Improving a Binder Against a Restriction Endonuclease, One Mutation at a Time

The target is a restriction endonuclease from Halorubrum, possibly one domain of it: MSDIRYCYFPRTHAPPDFVDEIVAGFRANEDAISTAEGDNGLKSDDVLDVVRDDLEAIGFEIEEGKANDEKIFRPVLFGENGEADLQYEVDGYHESKRYGLEVEASRAVLGNALYRDIVQAAVMVQVDTLVLVVPNVYRYNSGGRTTESRAYEKSSDVIDTVYASGRIELPFETLLIGY
The starting binder is a 76-residue minibinder: HMSKEEREYRSEVGMRLLEFLYERLRKIKGKDEEEYRELYGIVKMLFDFIKKINPALAGMSNEELFRKLEEELAKQ

Co-folded model of the target and the binder:
Amino acid sequence: MSDIRYCYFPRTHAPPDFVDEIVAGFRANEDAISTAEGDNGLKSDDVLDVVRDDLEAIGFEIEEGKANDEKIFRPVLFGENGEADLQYEVDGYHESKRYGLEVEASRAVLGNALYRDIVQAAVMVQVDTLVLVVPNVYRYNSGGRTTESRAYEKSSDVIDTVYASGRIELPFETLLIGY
Amino acid sequence: HMSKEEREYRSEVGMRLLEFLYERLRKIKGKDEEEYRELYGIVKMLFDFIKKINPALAGMSNEELFRKLEEELAKQ
Repeated sequence: MSDIRYCYFPRTHAPPDFVDEIVAGFRANEDAISTAEGDNGLKSDDVLDVVRDDLEAIGFEIEEGKANDEKIFRPVLFGENGEADLQYEVDGYHESKRYGLEVEASRAVLGNALYRDIVQAAVMVQVDTLVLVVPNVYRYNSGGRTTESRAYEKSSDVIDTVYASGRIELPFETLLIGY
Repeated sequence: HMSKEEREYRSEVGMRLLEFLYERLRKIKGKDEEEYRELYGIVKMLFDFIKKINPALAGMSNEELFRKLEEELAKQ
């Protein structure tokens, strides 16, 4: 019924109740963001802007813009004089539940973009759940033709492969949302 | 905020991810140059992060890393 889909990883774990609140925030904005029948190539910032009020209402901090003072940085290591030595930028963060949020509006179609998000979450102590938000279908022009990529399915396969490897015990769970 | 124990734990997770990503990197080499370059960059980024949190690895070159990763794959 809804164009907004989700899957929770590892597949052996039931999604926590909070997942329903997150997904409801995206579903409340379905008409503006859905990629099911077509889109205008919304950028990650545009998707964040559309869902901002609903996600902030359930406790997320969402980046304000592209300037450094508008981004969300989560320090991992401190260097001299209390300055951060290693920190990570996230699109959104829920401090009390320790949820990180990343919207991948364009890079998800190549299959490798989520490895960057997974890598960053794996080295951050402050993330217990990673929320990855991708288009259901990504459309782009290649050689003068419009090409469609089933980005949600590709992303789901990537995440499932990482969790199923048996050699990696990730310290976080993952919620994949397709819009 | 990361304790010594957390740095060691995250370094171990990171090394397991490196092994996983390197195996994939080898499988796509010569087949999709754009995908290979992107994944190679991610492998380098992860290694740089691990070196920042694990002093025992801080002096390891990329050449030494790749040699060790090849050794791990040979055990499979």
Every structure and every effect described here was computed with a structural model, not measured: likely, but unverified.

The first variant carried D48R, on the binder's helix 2. Put simply, D48R was predicted to make this binder stick to the target about as tightly as before. Neither the original aspartate nor the arginine had a steady contact with the target, so even a reversal of charge had little to act on. The starting design remained the best design so far, with D48 in place.

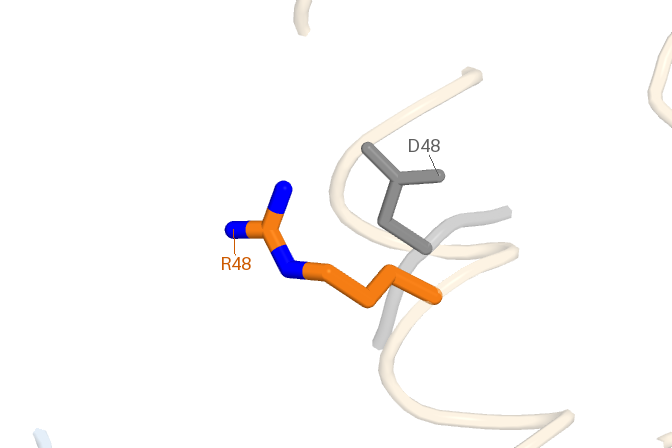
Close-up of D48R, with the old side chain in gray and the new one in orange; no target residue is close enough to be drawn. Dashes in these pictures mark polar contacts in a single prediction; only those that persist from model to model count as bonds in the text.

The next variant combined R10M+L17M+E35L. In the R10M+L17M+E35L variant, the predicted interaction with the target was greatly weakened. In the best design so far, the side chain of R10 on helix 1 hydrogen-bonded to the target's backbone at A121, A122 and M124, L17 packed against I168 and L170, and the backbone of E35 on helix 2 hydrogen-bonded to N112. The model could not place the new version reliably, so its contacts cannot be compared. One likely factor is that methionine cannot replace arginine's side-chain hydrogen bonds, but the three mutations were not separated. None was kept.

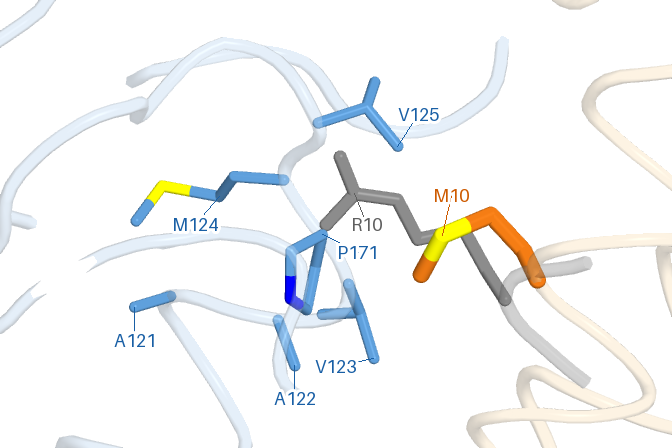
Close-up of R10M, with target residues A121, A122, V123, M124, V125 and P171.

Position 10 changed again in R10I+F20D+I53M. Against the target, R10I+F20D+I53M was predicted to make for a much worse binder. F20, on helix 1, had sat against T161, V162 and I168, while I53, on helix 2, had rested on L77. Again the model gave no dependable placement. Aspartate puts a negative charge where a greasy ring had been, and isoleucine cannot form arginine's hydrogen bonds; either could have contributed, and the blame cannot be divided. All three mutations were dropped.

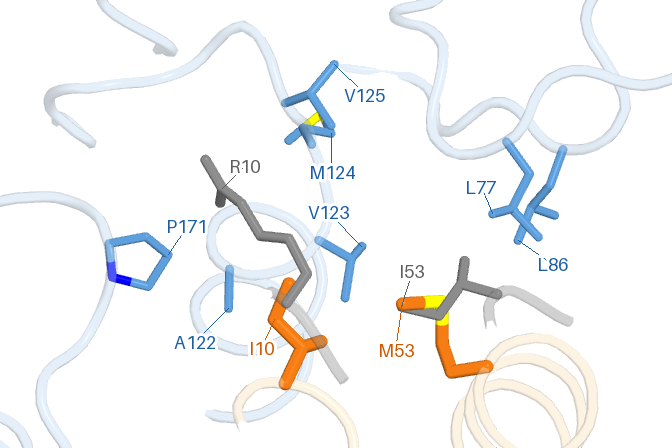
Close-up of R10I and I53M, with target residues L77, L86, A122, V123, M124, V125 and P171.

M45F changed a single residue on helix 2. Computationally, the binder carrying M45F bound favorably compared with the best design so far. M45 had touched R116 and V119; F45 kept V119, left R116, and added L86 and V123. The larger aromatic side chain probably covered more of the target's greasy surface, which may have outweighed the loss of I42's contact with N112. M45F was carried forward.

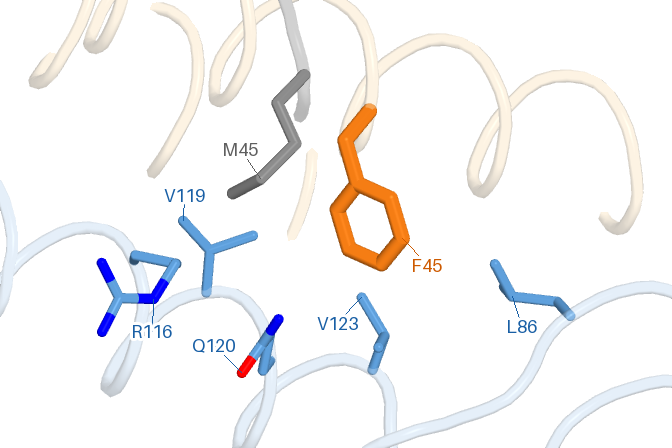
Close-up of M45F, with target residues L86, R116, V119, Q120 and V123.

The V43I+N62D variant altered helix 2 and helix 3. Swap in V43I+N62D and the binder ended up a stronger one, by prediction. Neither position touched the target steadily, before or after, so the contacts do not explain the gain. An indirect effect within the binder is possible, but nothing here shows which mutation mattered. Both were carried forward.

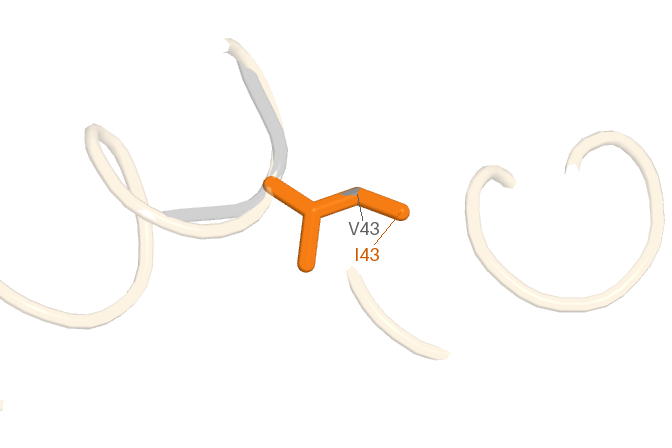
Close-up of V43I; no target residue is close enough to be drawn.

F20L+R24Q altered two residues on helix 1. With F20L+R24Q in place, predicted binding fell. F20 had packed against Y115, T161, V162 and I168, whereas L20 kept only I168. At position 24, both arginine and glutamine rested on Y115. Losing the broad phenylalanine ring is therefore a plausible cause, although the mutations were tested together and F45 also lost its contact with Y88. The best design so far kept F20 and R24.

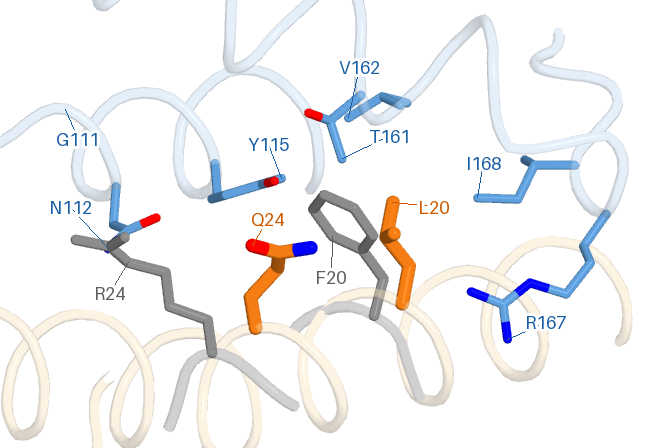
Close-up of F20L and R24Q, with target residues G111, N112, Y115, T161, V162, R167 and I168.

F45M returned position 45 to its original residue, this time alongside I43 and D62. Put simply, F45M was predicted to make this binder stick to the target less tightly. F45 had spanned L86, Y88, V119 and V123; M45 held only V119. Shedding that greasy contact probably cost more than was regained elsewhere, where E23 formed a salt bridge with R167 and I42 touched N112 and Y115. F45 stayed.

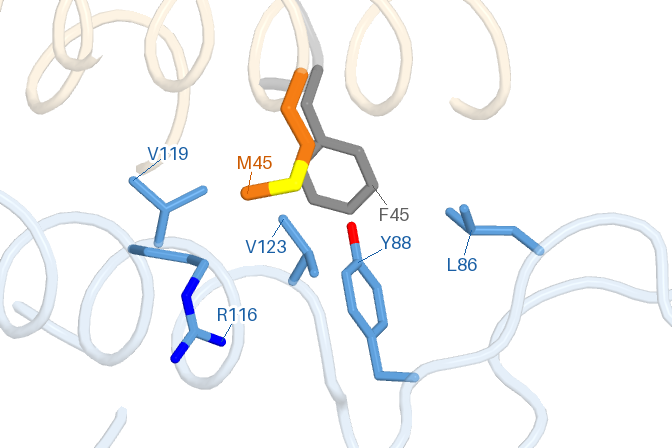
Close-up of F45M, with target residues L86, Y88, R116, V119 and V123.

E19Y changed a helix 1 residue facing the target's R167. In the E19Y variant, the predicted interaction with the target was weakened. E19 had formed a salt bridge with R167; Y19 offered a hydrogen bond and packing against the same residue. A neutral tyrosine cannot supply glutamate's negative charge, which may be why the exchange was unfavorable. L17 also moved from I168 and L170 to V119. The best design so far kept E19.

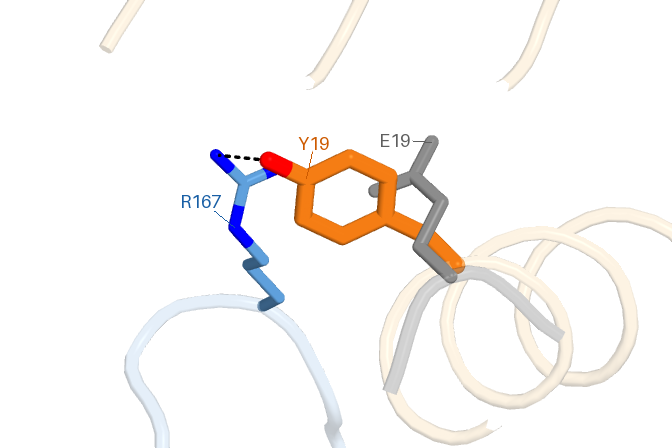
Close-up of E19Y, with target residue R167.

L18G+F45M+S61T brought methionine back to position 45 with two other mutations. Against the target, L18G+F45M+S61T was predicted to make for a better binder. M45 touched Y88 and V119, giving up L86 and V123. Positions 18, on helix 1, and 61, in a loop, had no steady target contact before or after. Since F45M alone had been unfavorable, the benefit must depend on L18G, S61T or the combination, though the contacts do not show how. Q76 did gain packing against R167. All three mutations were carried forward, so the best design so far now had M45.

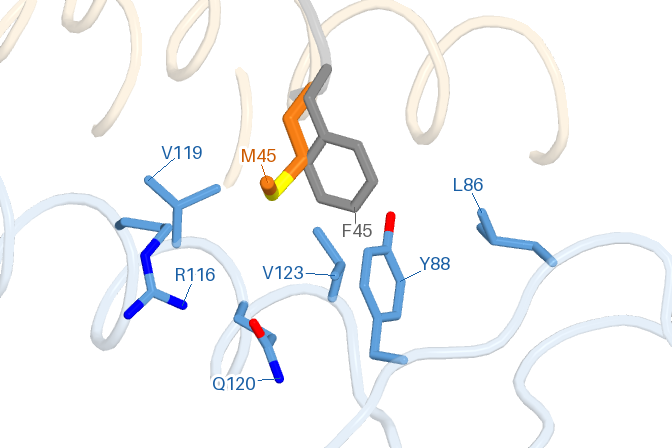
Close-up of F45M, with target residues L86, Y88, R116, V119, Q120 and V123.

L21M+I53K touched both helices. Computationally, the binder carrying L21M+I53K bound far less favorably than the best design so far. M21 kept L21's contact with Y115 and added V119. K53 still packed on L77 and gained a side-chain hydrogen bond to the backbone of V76. Those local gains do not explain so large a drop. Elsewhere, R10 lost V125 and F49 lost L86, which may be part of the answer. Neither mutation was kept.

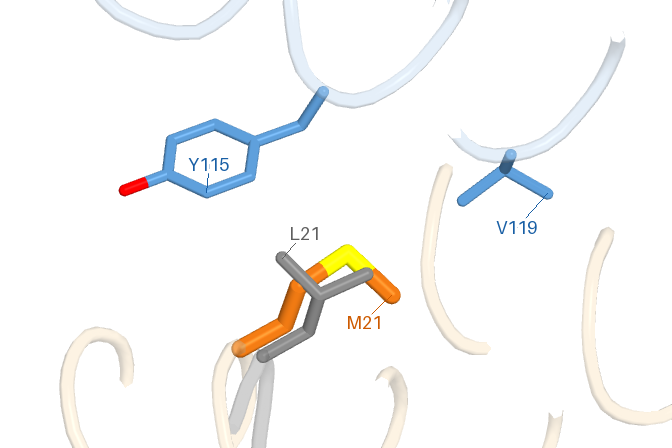
Close-up of L21M, with target residues Y115 and V119.

V13S+R16Y+L46W made three substitutions at once. Swap in V13S+R16Y+L46W and the binder ended up much weaker, by prediction. V13 had only grazed E169, L170 and P171; S13 hydrogen-bonded to the backbone of E169. Y16 kept R16's contacts with R167 and I168, and W46 kept L46's contact with V119. Yet Y9 lost P171 and F49 lost L86. Less greasy contact could have hurt, but no single mutation can be blamed. V13, R16 and L46 remained.

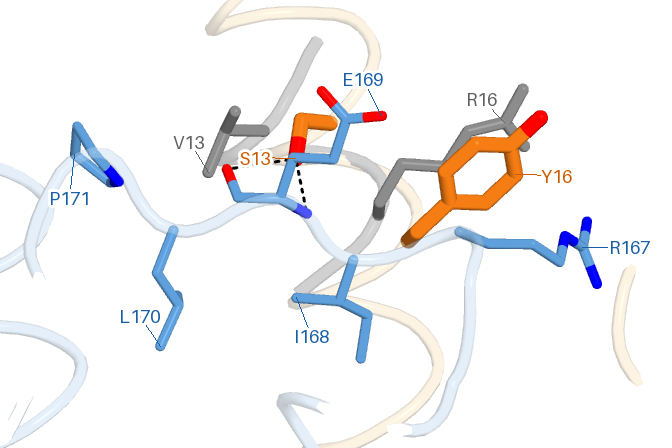
Close-up of R16Y and V13S, with target residues R167, I168, E169, L170 and P171.

L39I was a subtle change on helix 2, between side chains of equal size. With L39I in place, predicted binding fell. I39 packed more firmly on N112 than L39, which had hardly made contact. However, the hydrogen bond from E35's backbone to N112 disappeared, and losing that polar link may have outweighed the extra packing. L39 stayed.

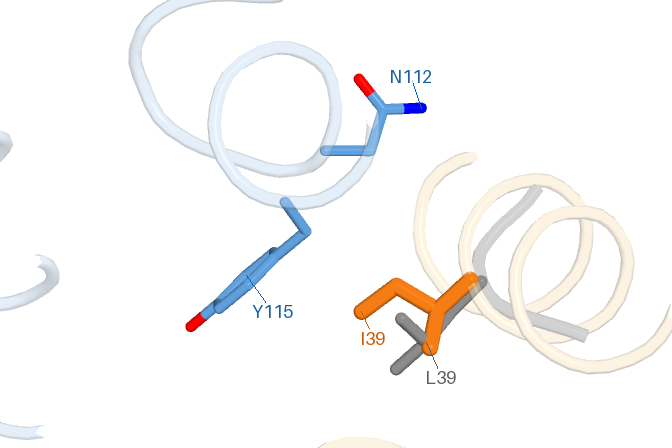
Close-up of L39I, with target residues N112 and Y115.

R16M tested position 16 by itself. Put simply, R16M was predicted to make this binder stick to the target less tightly. R16 had packed on R167 and I168 despite sitting near R167's matching positive charge. Methionine removed that repulsion but made only marginal contact with either residue, so lost packing is the likelier explanation. Q76 exchanged its packing on R167 for a hydrogen bond. R16 was retained.

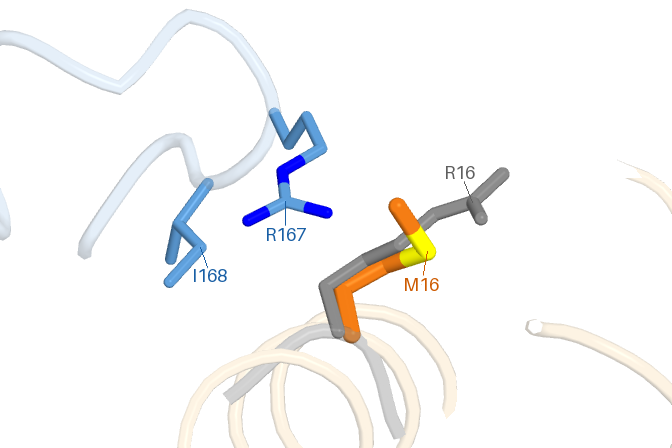
Close-up of R16M, with target residues R167 and I168.

L17I+E35A paired a change on helix 1 with one on helix 2. In the L17I+E35A variant, the predicted interaction with the target was weakened. L17 had packed on I118 and V119; I17 turned to I168 and L170. A35 hardly met N112, and the backbone hydrogen bond there was gone. Y9's hydrogen bond to the backbone of E169 vanished too. Fewer polar links may explain the decline, but the mutations' effects cannot be separated. L17 and E35 stayed.

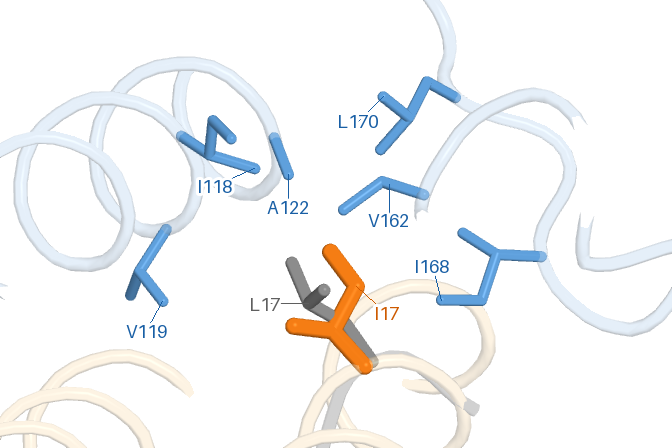
Close-up of L17I, with target residues I118, V119, A122, V162, I168 and L170.

F49M replaced an aromatic residue on helix 2. Against the target, F49M was predicted to make for an essentially unchanged binder. F49 had packed on V76, L86 and V123; M49 kept V123 and exchanged the others for V119, Q120 and M124. Both side chains are large and greasy, which may be why one could stand in for the other. With no clear gain, F49 was kept.

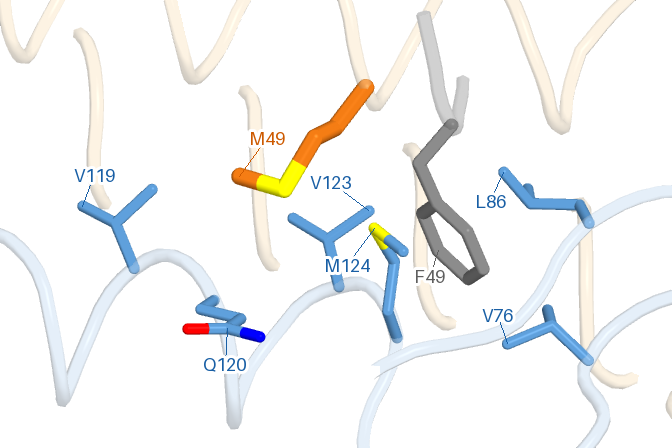
Close-up of F49M, with target residues V76, L86, V119, Q120, V123 and M124.

The overall best was the design first reached with L18G+F45M+S61T, which also carried V43I+N62D. It was predicted to bind far better than the starting design, and its residue 45 was again the original methionine: HMSKEEREYRSEVGMRLGEFLYERLRKIKGKDEEEYRELYGIIKMLFDFIKKINPALAGMTDEELFRKLEEELAKQ

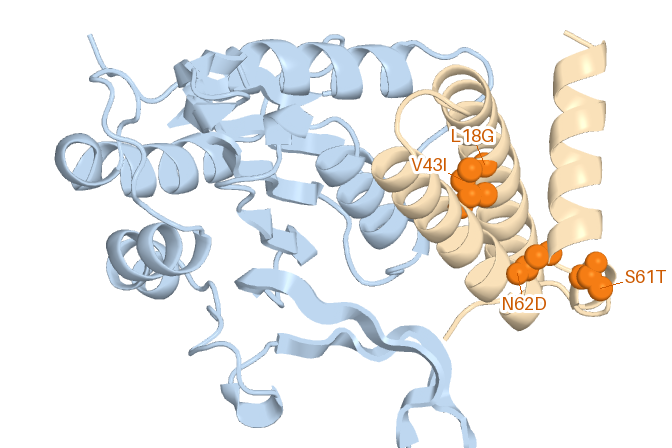
The whole final complex, with the target in pale blue, the binder in pale orange, and the side chains that differ from the start as orange spheres.

For this target, the predictions favor a greasy face on the binder with polar contacts around it. F20 suits the patch formed by T161, V162 and I168; both replacements there came in unfavorable combinations. Position 49 accepts phenylalanine or methionine against V123 and its neighbors. Position 45 also wants a large greasy side chain, but which one works better depends on the rest of the binder.

Among the polar positions, E19 is favored opposite R167 for its negative charge, and R16 for its packing, despite the nearby like charge. R10 appears valuable for its hydrogen bonds to the target's backbone, although it was only replaced alongside other residues. L39 is worth keeping, as is the backbone hydrogen bond from position 35 to N112, which was missing from two weaker variants.

It seems wise to avoid trimming F20, neutralizing E19, or judging a mutation only by the contacts it adds. Positions away from the target deserve attention too: V43I+N62D and L18G+S61T appeared in improved designs without touching it, though their separate effects remain unknown.